Nanobody design against a Bacillaceae DUF3906 domain-containing protein

The nanobody covers a helix of this DUF3906 domain-containing protein, along with neighbouring strands and loops. The surface mixes hydrophobic, polar and charged side chains.

Target sequence: MNTYRIQMNCGQIAYLCDFFSQYEDEQIQTVLLSANRVQAVFEAKTPLDIEEAVKHLKQVFQLSKFGPGLYFTIKNM

Starting nanobody: EVQLQASGGGLVQPGGSLRLSCAASGITISGYPMSWYRQAPGKQREVVATIYNGDITLYQDSVEGRFTISRDMAKNTVYLQMNSLKPEDTAVYFCNALRYTRVLIEYWGQGTQVTVSS

Predicted structure:
């Protein structure tokens, strides 16, 4: 089990905060640590490697009803 | 049974203040991002403020600096302190709880009317 700090950036950061503030699926669990209008930091707990974890987070958000039409970035800190 | 009971609306003059309360039952508010939304006649419902775990907050630009969202965990209640009220703040205000775990979980309270008029 790995723990990562994940930074997300978006001009509409609230969509990412709403989605990831206390998100959980079979692969990953995230909790919001801090946010401002364009950036948020999350703690991610997952058995995945960091590259796979970032890819997974991008995929789950992109497939949500919030993801289409938003420009956002997700990276390891 | 989950209920979100919004209260504290009323008629105030421009520049006045109101405090809205949202008392929750059936859920513990610490488990949910909690939001206030508002809807003016003929307009879409819009988010005004959200409070997340750790008391992290986000505000709509038009209310930042004037409105403050907060919560009291012992009373299981979320508040919206509204200062420097303007006629454009006139709307029905709604309390909302939203969480993504394995599925989307969302609850809405009934609205409370805020009217800002001279």
């Amino acid at each position: 089990m790995n723990t990562y700090r994940i930074q997300m950036n978006c001009g509409q950061i609230a969509y990412l905060c709403d989605f990831f503030s206390q998100y959980e699926d079979e692969q990953i669990q995230t909790v919001l640590l801090s946010a401002n209008r364009v950036q948020a930091v999350f703690e991610a707990k997952t058995p995945l490697d960091i590259e796979e974890a970032v890819k997974h987070l991008k995929q789950v958000f992109q497939l949500s009803k919030f993801g289409p039409g938003l420009y956002f970035t997700i990276k390891n800190m | 049974e989950v209920q979100l009971q919004a209260s504290g609306g009323g008629l105030v003059q421009p520049g006045g203040s109101l405090r809205l309360s949202c008392a929750a039952s059936g859920i513990t508010i610490s488990g949910y991002p909690m939001s206030w939304y508002r809807q003016a006649p003929g307009k879409q419902r819009e988010v005004v403020a959200t409070i997340y775990n750790g008391d992290i907050t986000l505000y709509q630009d038009s209310v930042e600096g004037r409105f403050t969202i907060s919560r009291d965990m012992a009373k299981n209640t979320v508040y919206l302190q509204m200062n420097s009220l303007k006629p454009e703040d006139t709307a029905v205000y709604f309390c909302n709880a939203l969480r993504y775990t394995r599925v989307l979980i969302e609850y809405w309270g009934q609205g409370t009317q805020v009217t800002v008029s001279s």

All structures and outcomes here come from computation, and none has been checked by experiment. Numbering is sequential along each chain and follows no antibody scheme.

Initially, the binder's CDR2 loop meets the target through Tyr52, Ile56 and Leu58, and CDR3 through Tyr100. Framework Asp61 forms a salt bridge with target Arg37. Each candidate edits the reference, the best nanobody so far, and is compared with it. Edits carry forward only where stated.

1. What does L58K+T101N do? Prediction: The candidate ranks far worse, with no reliable pose. Binder Leu58 originally rests against target Ile13, Ala14, Cys17 and Asn36, whereas binder Thr101 is peripheral. A charge on that largely nonpolar patch is a plausible cause, though neither edit is isolated.

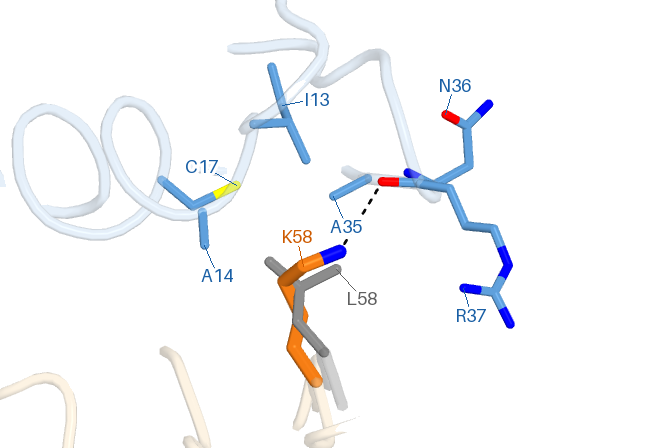
L58K beside target Ile13, Ala14, Cys17 and Asn36, with the old side chain gray, the new orange and target residues blue. Here and below, any dashes link polar atoms that lie close in one sampled model; some don't hold up in repeat predictions, and the text doesn't count them.

2. How does G31F fare? Prediction: Predicted binding is essentially unchanged. Glycine and phenylalanine at this CDR1 position both merely graze target Gln22, so the ring apparently finds little to grip.

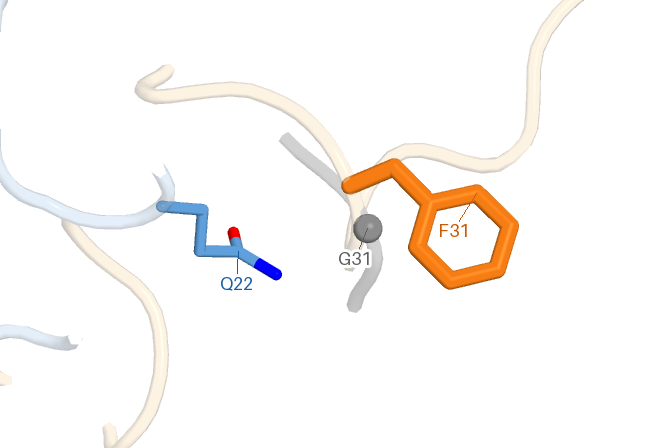
G31F near target Gln22.

3. What follows from G31Y+Y52V+L98M? Prediction: The modelled interface deteriorates sharply. Binder Val52 still meets target Ser21 and Leu32 but loses tyrosine's contact with Cys17 and hydrogen bond to Asp18. Binder Tyr31 stays marginal, and Met98 gains contact with target Asp18, Phe19 and Phe66. Losing the tyrosine probably outweighs these gains.

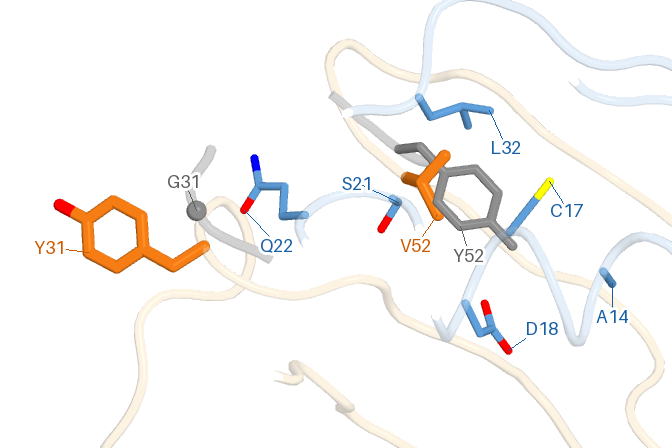
Y52V and G31Y with target Cys17, Asp18, Ser21, Gln22 and Leu32.

4. What is the effect of Y52T+L104R? Prediction: Predicted binding is greatly reduced, and no dependable pose emerges. Threonine is probably too short to replace binder Tyr52. Binder Leu104 only brushes target Lys65, but arginine there could add repulsion.

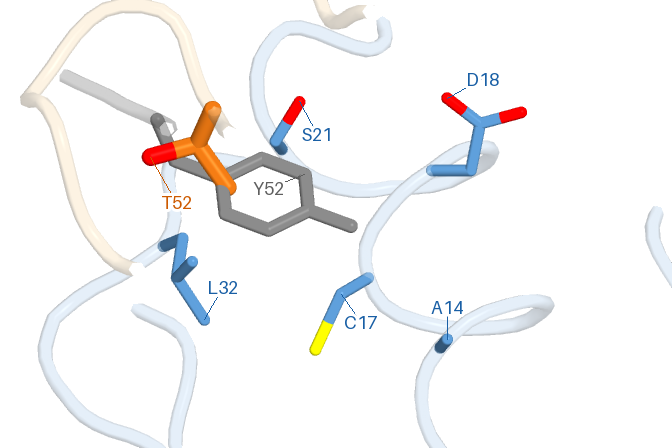
Y52T with target Cys17, Asp18, Ser21 and Leu32.

5. How does G31R+Y52S+Y100E compare? Prediction: It ranks far worse and cannot be placed with confidence. The binder gives up both Tyr52 and Tyr100, the latter from against target Phe19 and Phe66. Lost packing is a likely cause, but the edits' shares are unknown.

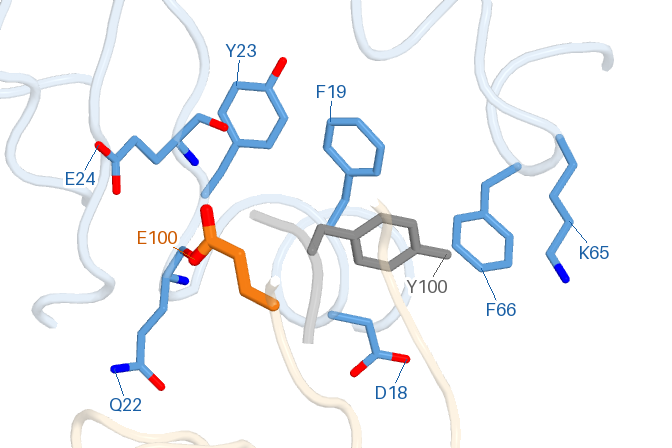
Y100E, laid onto the reference pose, near target Asp18, Phe19, Glu24 and Phe66.

6. What happens with S30K+L98K? Prediction: The modelled interface improves, and both edits enter the reference. In CDR3, Leu98 hardly reaches target Asp18, whereas Lys98 forms a salt bridge with it and lies against target Phe66. Binder Lys30, like serine, only skims target Gln22, which gains a hydrogen bond from binder Asn53. The charge pair seems the likelier contributor, though it is not isolated.

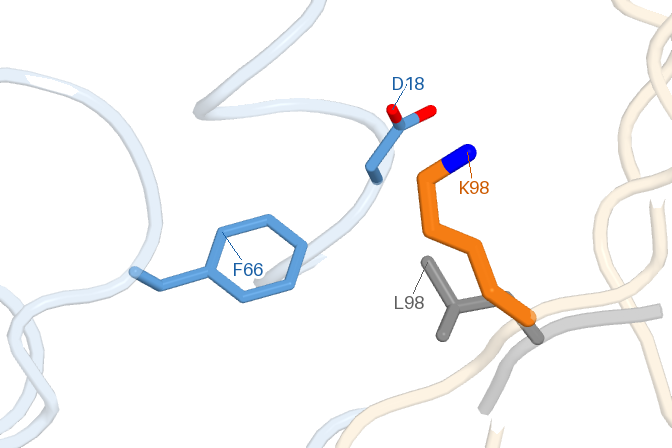
L98K with target Asp18 and Phe66.

7. Where does K98Y+Y100W rank? Prediction: It ranks far worse. Binder Tyr98 trades the salt bridge to target Asp18 for a hydrogen bond and packing. Binder Trp100 adds contact with target Lys65 and Phe66 and a backbone hydrogen bond to Glu24. The lost charge or the added bulk may outweigh this broader contact.

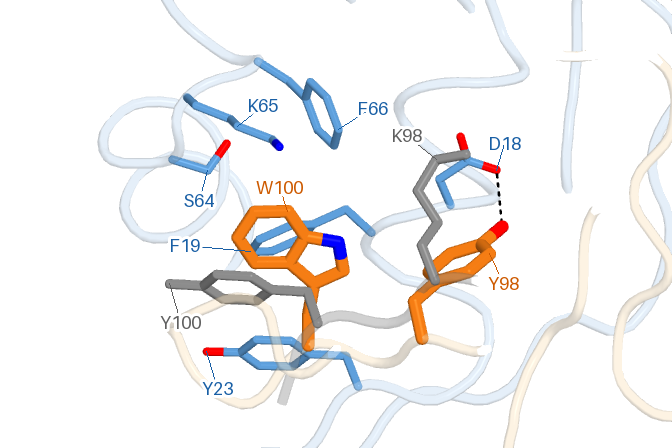
Y100W and K98Y with target Asp18, Phe19, Tyr23 and Phe66.

8. What does Y52S do alone? Prediction: Predicted affinity decreases steeply. Binder Tyr52 fits against target Cys17, Asp18, Ser21 and Leu32 and hydrogen-bonds to Asp18. Serine scarcely reaches Ser21 and Leu32, suggesting that a hydroxyl is little use without the ring that positions it.

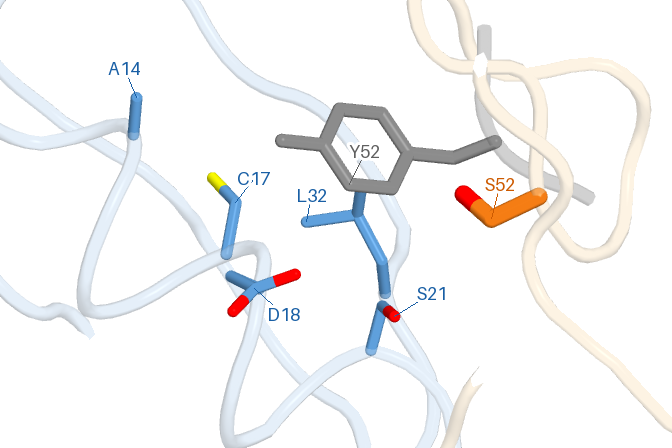
Y52S among target Cys17, Asp18, Ser21 and Leu32.

9. How does T101R fare? Prediction: Predicted binding is improved, and the edit is kept. In CDR3, Thr101 only grazes target Tyr23 and Glu24, while Arg101 hydrogen-bonds to the backbone of target Gln22. Arginine's length probably brings its donor groups within range.

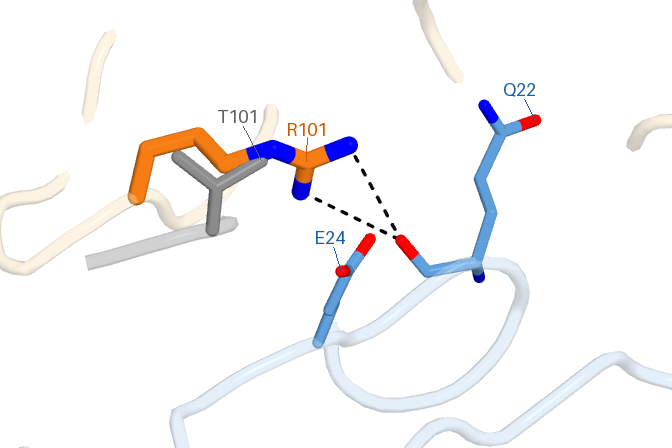
T101R with target Gln22 and Glu24.

10. What comes of K98R+Y100S+R101K? Prediction: The combination is predicted to be very damaging. Binder Arg98 pairs with target Asp18, which lysine only brushes in this reference. However, binder Ser100 retains target Phe19 while losing Ser64 and Phe66, and binder Lys101 lacks arginine's hydrogen bond. These CDR3 losses may dominate.

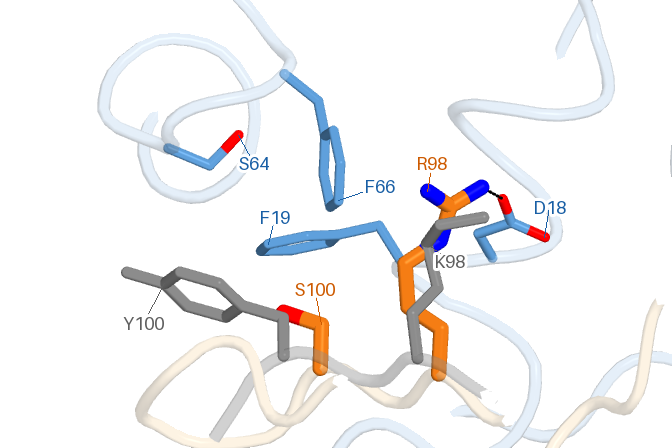
Y100S and K98R with target Asp18, Phe19, Ser64 and Phe66.

11. What about P33V+N53R+L58F? Prediction: The candidate ranks worse. Binder Arg53 reaches target Val31 but forfeits asparagine's hydrogen bond to target Gln22, and binder Arg101 loses its bond there too. Binder Phe58 adds target Ile13, while binder Val33 remains marginal. The new contacts apparently fail to compensate.

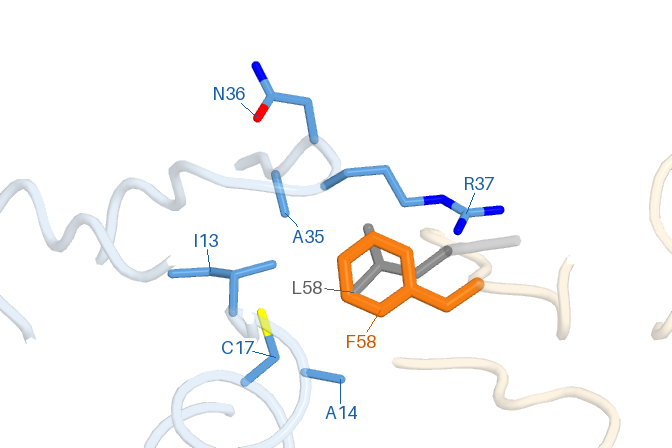
L58F beside target Ile13, Ala14, Cys17 and Asn36.

12. How does G31I+Y52F compare? Prediction: Predicted affinity decreases greatly. Binder Phe52 keeps target Cys17, Ser21 and Leu32 but loses both packing and hydrogen bonding with Asp18. Since binder position 31 stays peripheral and tolerates phenylalanine, the missing hydroxyl is the likelier cause.

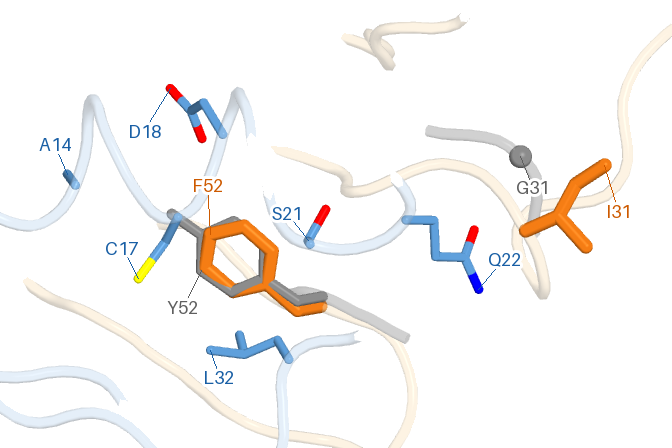
Y52F and G31I with target Cys17, Asp18, Ser21, Gln22 and Leu32.

13. What does N53I do? Prediction: The modelled interface deteriorates. In CDR2, isoleucine still touches target Gln22, but its hydrocarbon side chain cannot supply asparagine's hydrogen bond, which may explain the decline.

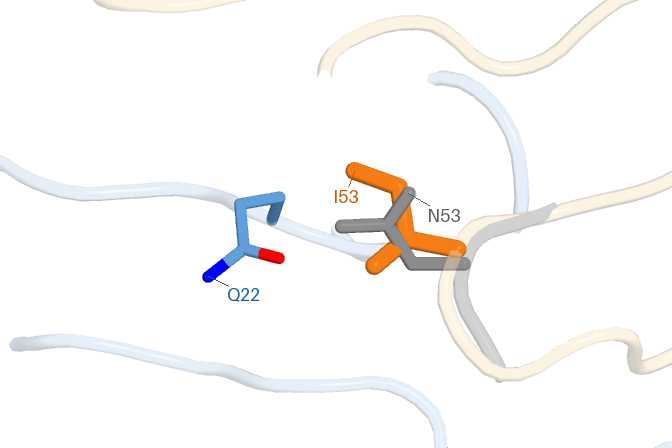
N53I beside target Gln22.

14. What follows from Y52G? Prediction: Predicted binding is severely reduced, with no trustworthy pose. Glycine removes both the ring and the hydroxyl that meets target Asp18, consistent with binder Tyr52 acting as an anchor.

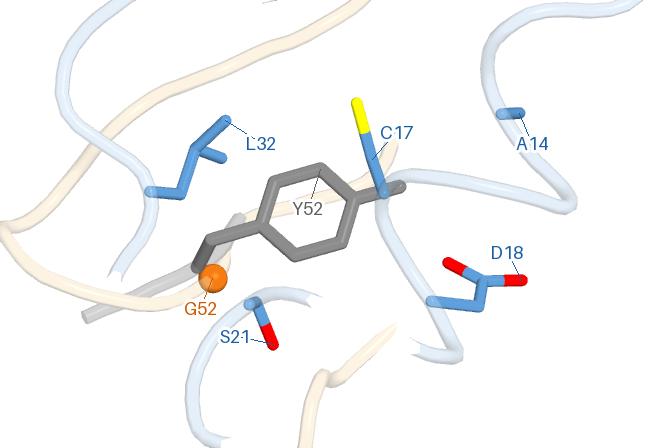
Y52G, laid onto the reference pose, with target Cys17, Asp18, Ser21 and Leu32.

15. Where does G31L+P33I+L58A rank? Prediction: It ranks far worse. Binder Ile33 gains contact with target Asp18, and binder Leu31 stays marginal. Alanine at 58 loses leucine's hold on target Ala14, Cys17, Ala35 and Asn36, and leaving that patch uncovered is probably costly.

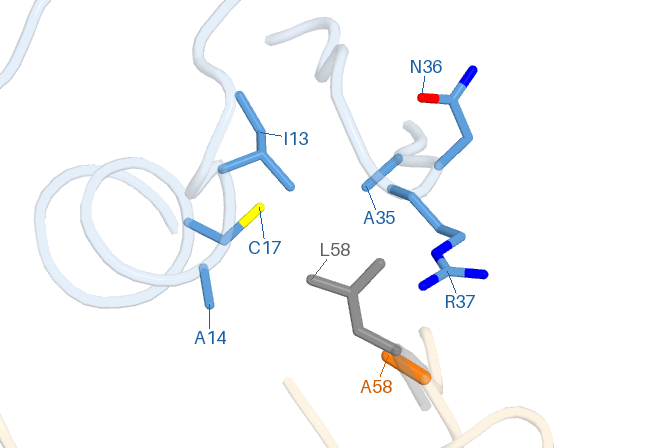
L58A with target Ala14, Cys17, Ala35 and Asn36.

16. What is the effect of N53F+R101N? Prediction: Predicted affinity decreases. Binder Phe53 lies against target Gln22 and Val31, while binder Asn101 just skims target Glu24. Both positions lose their hydrogen bonds to target Gln22, which the added packing seemingly cannot offset.

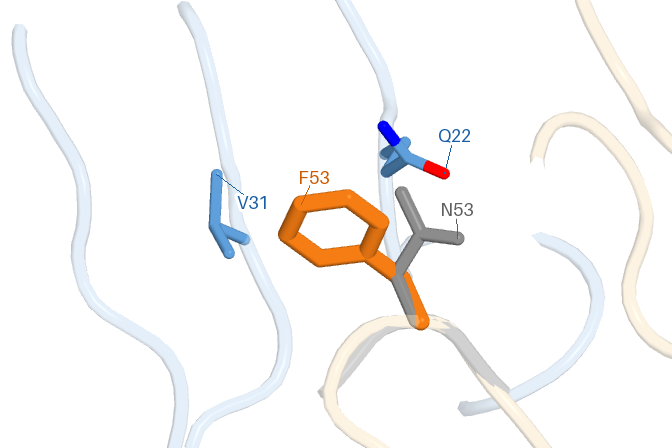
N53F with target Gln22 and Val31.

17. How does Y32S+G54F+Y100N fare? Prediction: The combination is predicted to be advantageous and becomes the reference. Binder Phe54 covers target Val31, where glycine has no lasting contact. Binder Asn100 gives up target Ser64 and Phe66 but sits against Phe19 and Tyr23, hydrogen-bonds to the Phe19 backbone and pairs backbone to backbone with Glu24. Binder Arg102 also gains a backbone bond to target Glu24, while position 32 makes no stable contact before or after. Hydrophobic burial and backbone pairing may both help, but no edit is isolated.

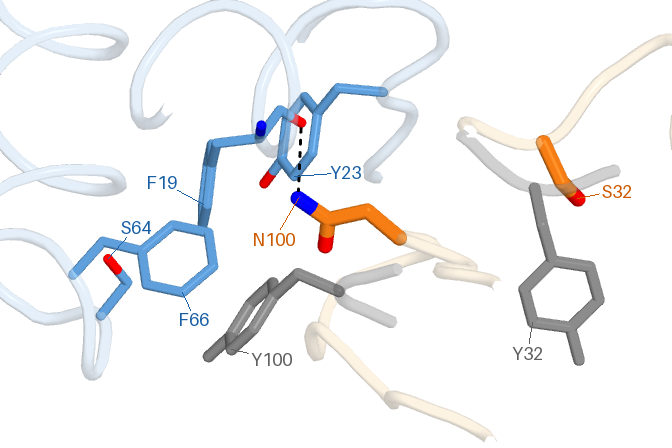
Y100N and Y32S with target Phe19, Tyr23, Ser64 and Phe66.

18. What happens with Y52N+L58P? Prediction: The modelled interface deteriorates greatly, and the pose shifts. Binder Asn52 exchanges tyrosine's contacts for a hydrogen bond to the backbone of target Leu32. Binder Pro58 meets target Cys17 and Leu32 but loses Ala14 and Asn36. The lost anchor probably matters, and proline may also distort the backbone.

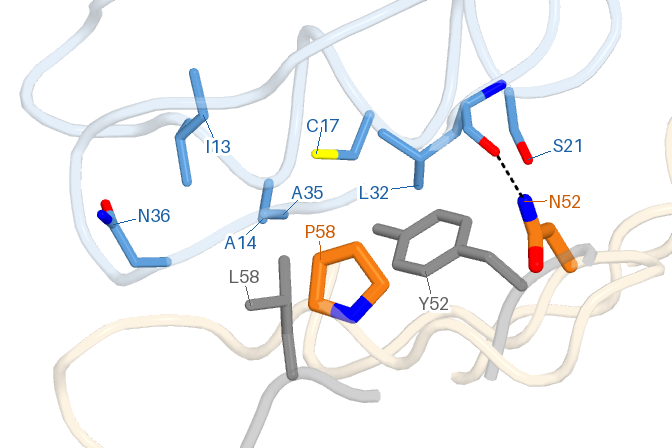
L58P and Y52N with target Ala14, Cys17, Leu32 and Asn36.

19. What comes of N53V+L58P+L104N? Prediction: Predicted binding is sharply reduced, and no reliable pose is found. In the reference, binder Asn53 hydrogen-bonds to the backbone of target Leu32, and binder Leu104 rests on target Phe19, Lys65 and Phe66. Replacing both along with Leu58 plausibly disturbs CDR2 and CDR3 together.

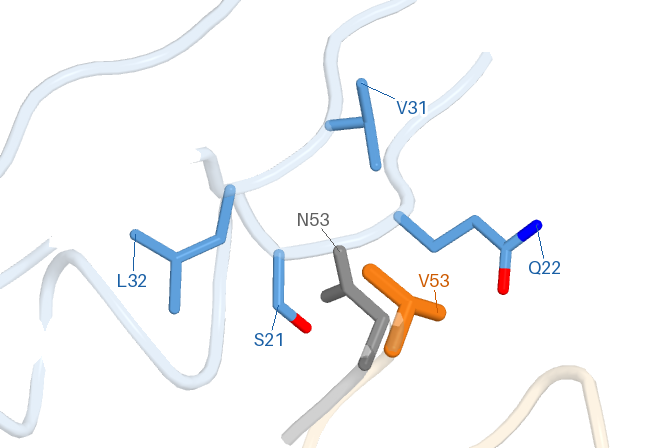
N53V near target Ser21, Gln22, Val31 and Leu32.

The best design overall is candidate 17, which carries S30K+Y32S+G54F+L98K+Y100N+T101R. It ranks far better than the start, and its interface is predicted with confidence.

Final nanobody: EVQLQASGGGLVQPGGSLRLSCAASGITIKGSPMSWYRQAPGKQREVVATIYNFDITLYQDSVEGRFTISRDMAKNTVYLQMNSLKPEDTAVYFCNAKRNRRVLIEYWGQGTQVTVSS

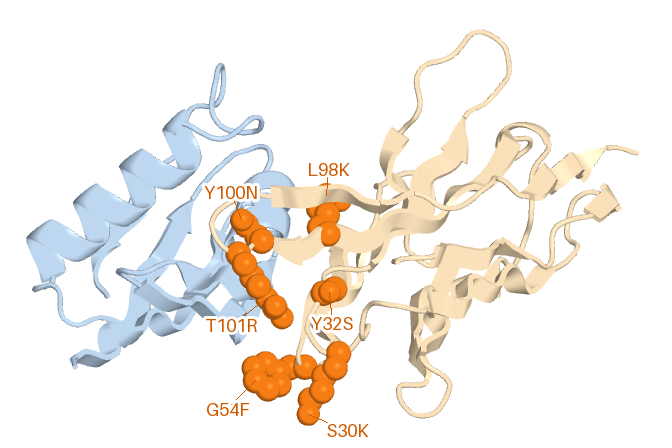
The final complex, with the target pale blue, the binder pale orange and side chains that differ from the start as orange spheres.

The predictions favor a binder centred on target Asp18. Binder Tyr52 offers it a hydroxyl while packing against target Cys17, Ser21 and Leu32, and binder Lys98 offers a complementary charge. Around them, CDR2 does best with leucine at 58 against the helix, hydrogen-bonding asparagine at 53, and hydrophobic Phe54 and Ile56 over target Val31 to Leu33.

In CDR3, the predictions favor arginine at 101, although it has no firm contact in the final model, and, alongside its companion edits, asparagine at 100. Binder positions 100 and 102 pair with the backbone of target Glu24, and binder Leu104 covers target Phe19 and Phe66. Binder Asp61, Arg102 and Glu106, never edited, form salt bridges with target Arg37, Glu26 and Lys65, respectively.

The predictions argue most strongly against replacing binder Tyr52, even with phenylalanine. They also discourage hydrophobic replacements for Asn53 and, on evidence from combined edits only, a charged, small, aromatic or proline residue at 58. Extra bulk and contact do not by themselves make a design rank better.